The target was a YhcH/YjgK/YiaL family protein with this sequence: MIIDSLSNLSHYRFLHPNLDRAIDYLMQTDLQELSYGRHAIKGDQVFLNYGENQLIENPENKYEYHRHYADIHIVMEGAETISYGYQPQETLVDYRLQEDYGFDACQSSLEVTLKPGYFLIFFPEERHRPGGLADSGFEMVKVVVKALMDDSNQVV

The starting design was an 88-residue minibinder: MIEKKKFEFKDDEGRKIIWEIEFDKEKKKINLGEFYIFLPDGDDDSYAKITMKDVDPEEKLKQITKIGSKTSLSEIFKEFEKEIKKLI

All structures and effects on binding described here were predicted by a model, not measured in a laboratory.

D45S + Y47W reduced predicted binding relative to the starting design. In a binder loop, Asp45 had grazed target Lys115, while Tyr47 lay loosely against target Lys115, Tyr118 and Asp135. The variant could not be placed reliably on the target. Losing a negative charge near the lysine or adding a bulkier ring may have been responsible.

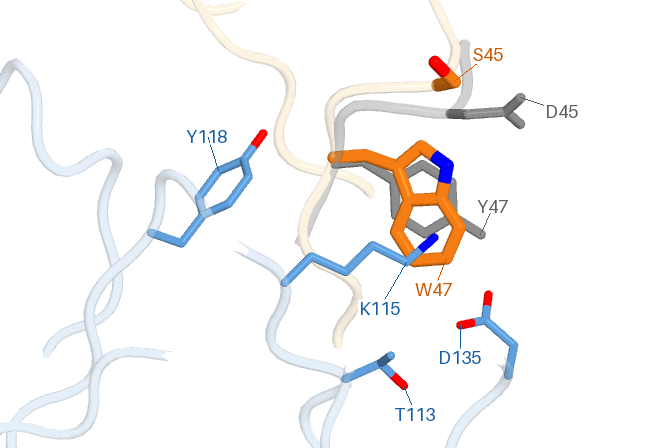
Y47W and D45S are shown with target Lys115, Tyr118 and Asp135, with old side chains in gray, new ones in orange and target residues in blue. Only one of the repeated predictions is pictured each time, with dashes for its possible hydrogen bonds; a bond that most other predictions lack is treated as absent in the text.

K49S also gave weaker predicted binding than the starting design. Binder Lys49 had formed a backbone-to-backbone hydrogen bond with target Thr113 and rested against that residue, whereas serine yielded no dependable complex. Since serine offers the same backbone groups, the long lysine side chain probably helped to support this strand pairing.

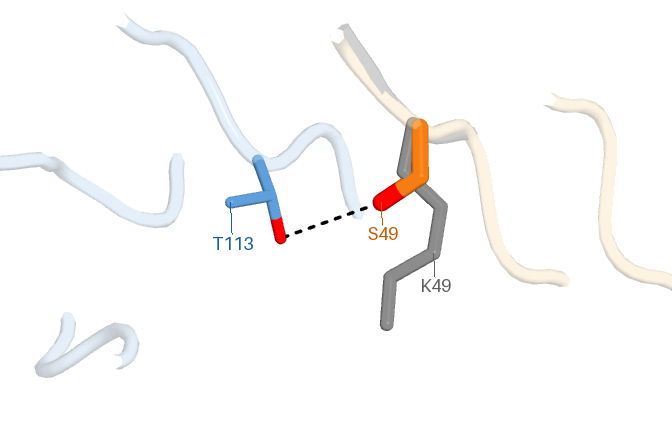
K49S is shown beside target Thr113.

K27N improved predicted binding, and the variant became the best design so far. Neither lysine nor asparagine at this binder loop position made lasting contact with the target, so the effect was presumably indirect. Elsewhere, binder Met52 settled against target Leu110, binder Lys70 met target His11, and binder Thr71 gained a hydrogen bond to target Asp4.

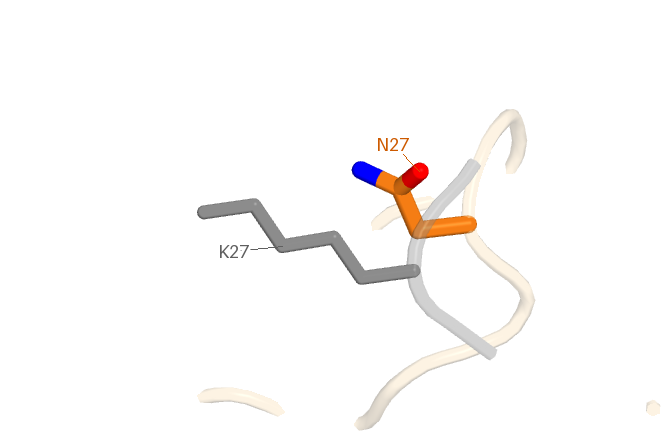
K27N is shown, with no target residue close enough to draw.

D45G + A48S + E59I was strongly disfavored by the calculation against the K27N design. Binder Asp45 had made a backbone hydrogen bond with target Lys115, and binder Ala48 had leaned on target Tyr118. Glu59, in the binder's first helix, had touched target Tyr86 and hydrogen-bonded to target Gln87. No reliable complex emerged, perhaps because glycine loosened the loop, serine suited the aromatic surface poorly, or isoleucine lacked a polar tip.

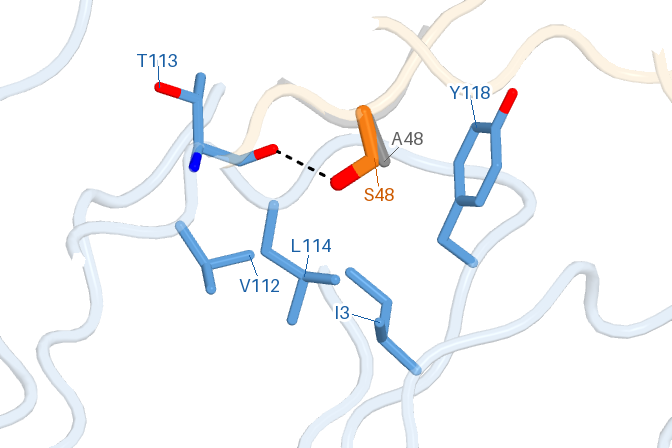
A48S is shown among target Ile3, Val112, Leu114 and Tyr118.

With D11S + L32I, predicted binding was much weaker. These positions, in the binder's first and third strands, had made no persistent contact with the target, yet the variant's placement became uncertain. The contacts did not explain the loss.

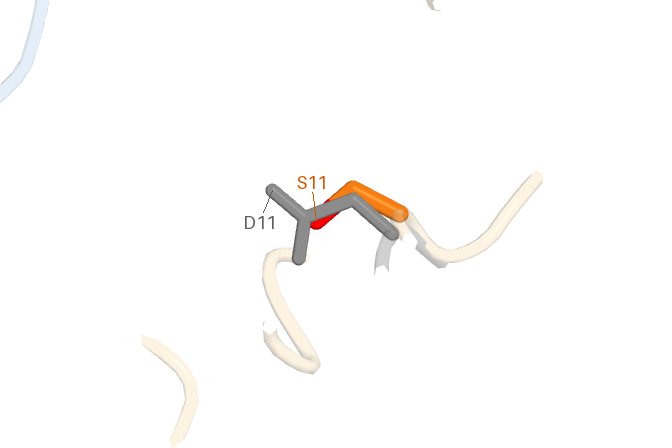
D11S is shown with the variant laid onto the earlier design's pose and no target residue nearby.

R15L + D45F + K70L greatly reduced predicted binding. Binder Arg15 had formed a salt bridge with target Asp4 and a hydrogen bond with target Ser5. Binder Asp45 had bonded to target Lys115, and binder Lys70 had lain against target His11 and Tyr12. Making these charged residues hydrophobic removed any possibility of the salt bridge and left no trustworthy complex in which to separate the effects.

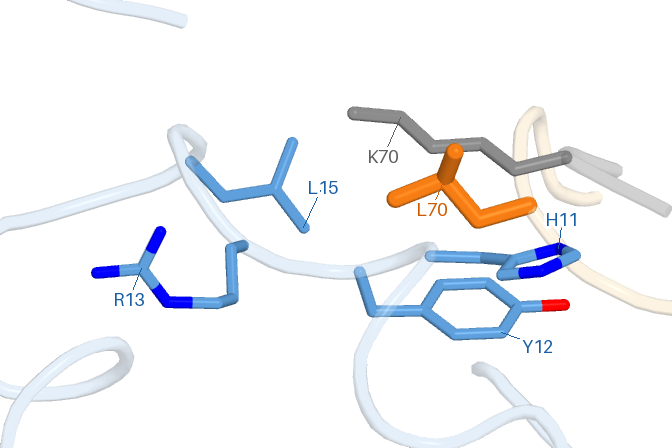
K70L is shown near target His11 and Tyr12, with the variant laid onto the earlier design's pose.

The calculation strongly disfavored K60R + L73I. Binder Lys60, in the first helix, had rested on target Tyr86. Arginine kept that contact, added a hydrogen bond to it and reached target Leu110, while binder loop residue 73 merely shifted its glancing contact from target Asp4 to Ile3. However, binder Met52 lost target Leu110, and binder Glu59 lost target Tyr86 and Gln87, suggesting that arginine gained its contacts at its neighbors' expense.

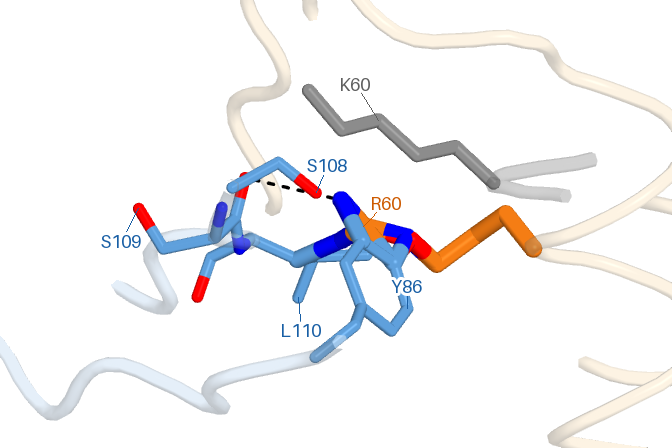
K60R is shown with target Tyr86, Ser108 and Leu110.

R15L + L39K + L73F made predicted binding far weaker. Binder Leu15 only brushed target Asp4 and Ser5, where arginine had made a salt bridge and a hydrogen bond. Binder Lys39 preserved leucine's packing and backbone hydrogen bond with target Tyr118, and binder Phe73 found no stable partner. The missing charge pair was a plausible cause, although contacts with target Asn8, His11 and Tyr86 were also lost elsewhere.

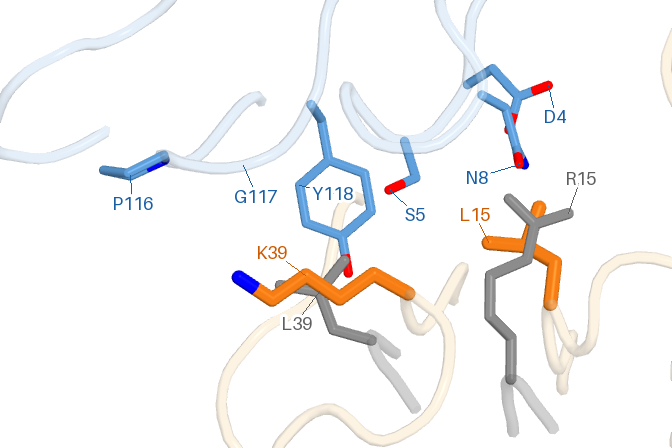
L39K and R15L are shown with target Asp4, Ser5 and Tyr118.

L32I alone reduced predicted binding, though less than it had alongside D11S. Neither isomer engaged the target from this binder strand, but a branch nearer the backbone may have altered the binder's own packing. Binder Met52, Glu59 and Lys70 lost their packing with target Leu110, Tyr86 and His11, respectively, and gains at target Thr113 and Tyr86 apparently did not compensate.

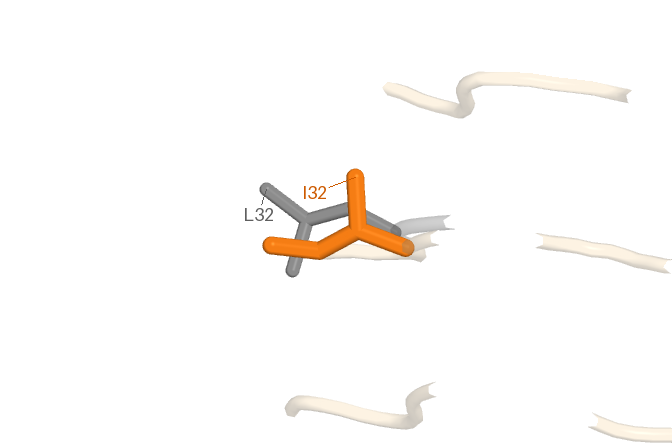
L32I is shown, with no target residue within drawing range.

A48D + M52R + I67Q sharply reduced predicted binding. Binder Ala48, Met52 and Ile67 had covered target Tyr118, Leu110 and Ile3, respectively. The binder now adopted a different pose, with its Asp48 and Arg52 disengaged and its Gln67 against target Leu92 and Val93, hydrogen-bonded to the former's backbone. Burying charged or polar groups on nonpolar surface is costly, which may explain the move.

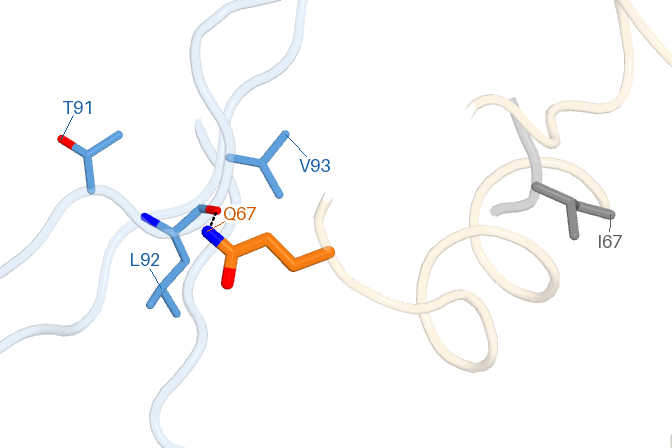
I67Q is shown near target Thr91, Leu92 and Val93, with the old binder laid onto the new pose.

D11S + K60Q gave much stronger predicted binding, and both substitutions joined K27N in the best design so far. Binder residue 11 stayed out of the interface, and binder Gln60 gave up lysine's contact with target Tyr86. Binder Met52 now reached that ring, binder Lys49 lay against target Thr113, and binder Ser72 hydrogen-bonded to target Asp4, although contacts with target Asn8, Gln87 and Leu110 were lost. The shorter, neutral glutamine may have made room for methionine, but neither substitution was tested alone.

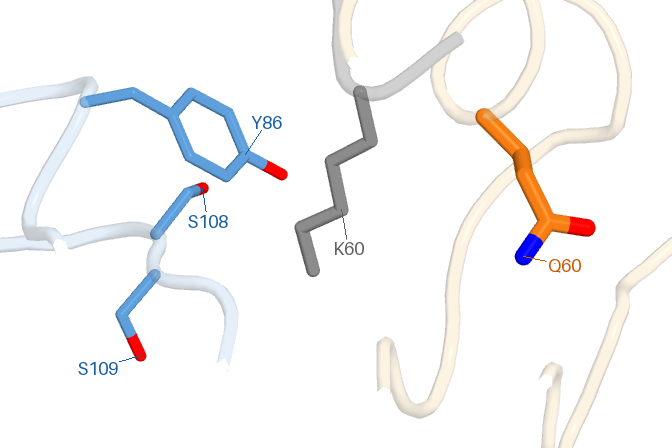
K60Q is shown with target Tyr86, Ser108 and Ser109.

Against this new reference, K49E + Q63I + T71E was heavily disfavored by the calculation. Binder Glu49 kept the backbone pairing with target Thr113 but lost the packing. Binder Ile63 retained glutamine's contact with target Tyr86 and added Leu110, while binder Glu71 lost threonine's light touch on target Asp4 and Tyr12. The bond from binder Ser72 to target Asp4 also vanished, possibly reflecting repulsion between the nearby carboxylates, and binder Met52 left target Tyr86.

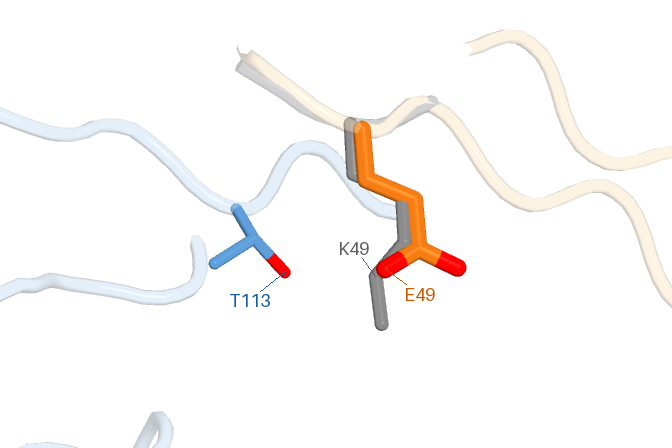
K49E is shown beside target Thr113.

K6E + Y47P + E79K improved predicted binding, and all three substitutions were carried forward. Binder positions 6 and 79, in the first strand and second helix, stayed clear of the target. Binder Tyr47 had packed against and hydrogen-bonded to target Lys115, whereas proline only skimmed target Lys115 and Tyr118. Around it, binder Asp44 and Ser46 gained hydrogen bonds to target Tyr118 and Lys115, respectively, as Ser46 gave up its backbone bond with Tyr118. Binder Pro40 also met target Ser5. Proline at 47 may have shaped the loop favorably, though the charge reversals could also have contributed.

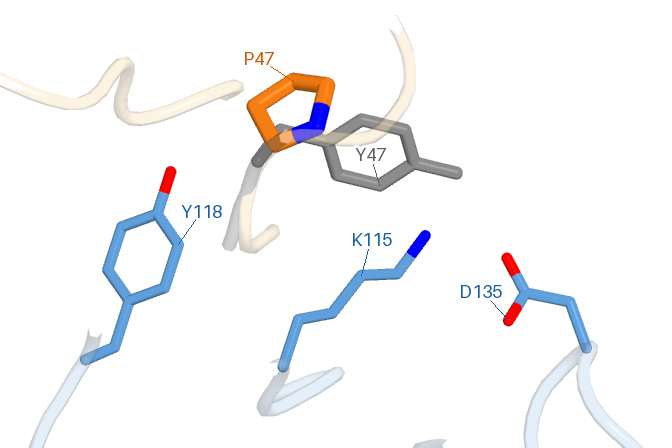
Y47P is shown with target Lys115, Tyr118 and Asp135.

R15L + T71S left predicted binding far weaker than that of the best design so far. Binder Ser71 rested against target His11, which threonine had only grazed, but binder Leu15 could not maintain the salt bridge to target Asp4. Hydrogen bonds to target Tyr118 and Tyr86 were lost too. Every variant containing R15L fared much worse, which implicated the salt bridge without isolating it.

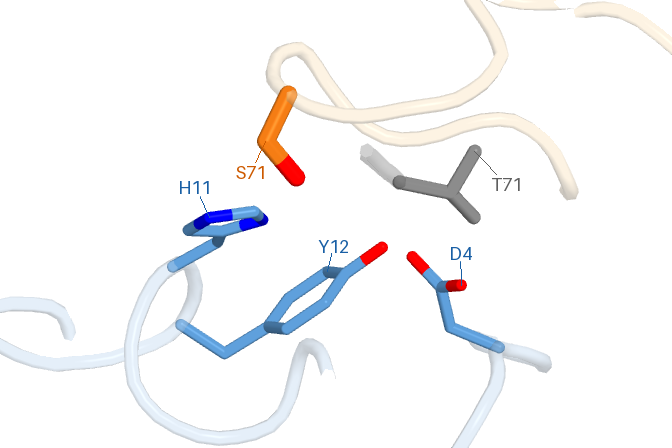
T71S is shown near target Asp4, His11 and Tyr12, with the old binder laid onto the new pose.

For V55I + T71I, predicted binding was greatly reduced. Binder Ile55, like valine, scarcely reached target Tyr86, while binder Ile71 made fuller contact with target His11 and Tyr12 than threonine had. Binder Gly68 gained a backbone bond with target Met1, but binder Met52 and Glu59 both released target Tyr86. A closer fit on one side may have disturbed the other.

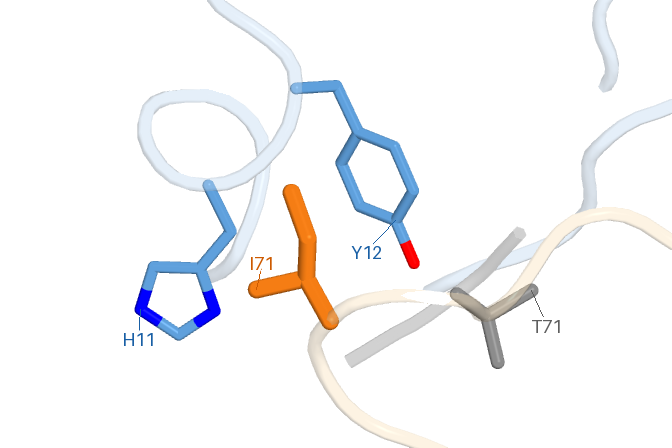
T71I is shown near target His11 and Tyr12, with the old binder laid onto the new pose.

K49L + E59Q + Q63E was strongly disfavored by the calculation. Binder Leu49 kept only the backbone bond with target Thr113. Binder Gln59 and Glu63 both stayed against target Tyr86, but the hydrogen bond from position 59 disappeared, consistent with an amide being a poorer acceptor than a carboxylate. Binder Asp44 and Ser46 also lost their bonds to target Tyr118 and Lys115.

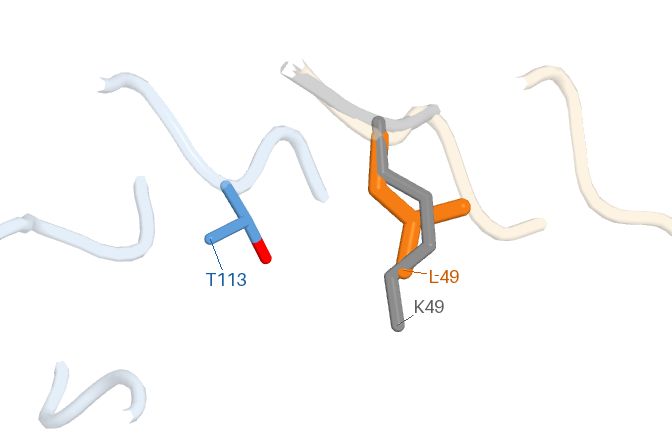
K49L is shown beside target Thr113.

K49E + I50F + V55A produced much weaker predicted binding. All three sites lay in the binder's fourth strand, where Lys49 had paired with target Thr113, Ile50 had pressed on target Leu110, and Val55 had grazed target Tyr86. No credible arrangement was found, so the reversed charge, larger ring and shortened side chain could not be judged separately.

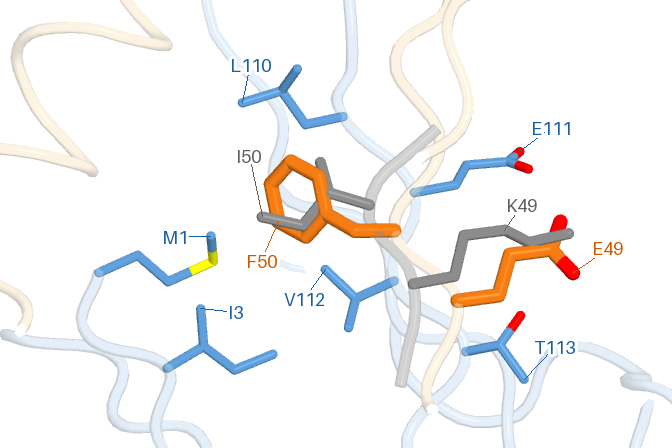
I50F and K49E are shown with target Ile3, Leu110, Val112 and Thr113.

The best design overall carried K6E + D11S + K27N + Y47P + K60Q + E79K and had a confidently modelled interface, with far stronger predicted binding than the start: MIEKKEFEFKSDEGRKIIWEIEFDKENKKINLGEFYIFLPDGDDDSPAKITMKDVDPEEQLKQITKIGSKTSLSEIFKKFEKEIKKLI

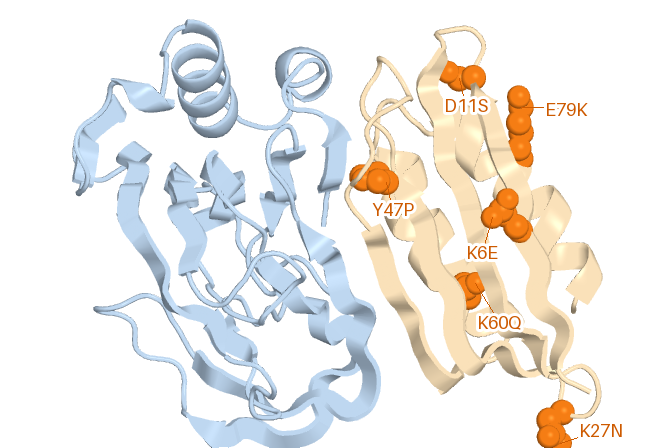
The final complex is shown with the target in pale blue, the binder in pale orange and side chains that differ from the start as orange spheres.

The predictions favored a binder that paired its backbone at positions 49 and 51 with target Thr113 and Glu111, with lysine preferred at 49. Hydrophobic binder Ile50 and Met52 covered target Leu110, and binder Met52, Glu59 and Gln63 surrounded target Tyr86. Nonpolar binder Ile37, Leu39 and Ala48 held target Tyr118 through backbone hydrogen bonds and local packing, beside a loop offering polar Asp44 and Ser46. Target Asp4 was best served by a positive arginine at binder position 15 and a small hydroxyl side chain at 72.

The calculation disfavored variants that removed that arginine, replaced binder Lys49 or Thr71, or made binder positions 48, 52 and 67 polar together, although most of this evidence came from combined substitutions. Extra contacts from a new side chain often coincided with losses nearby, especially at target Tyr86. The predicted gains came from substitutions at the rim of the interface or outside it, which left the central side chains in place.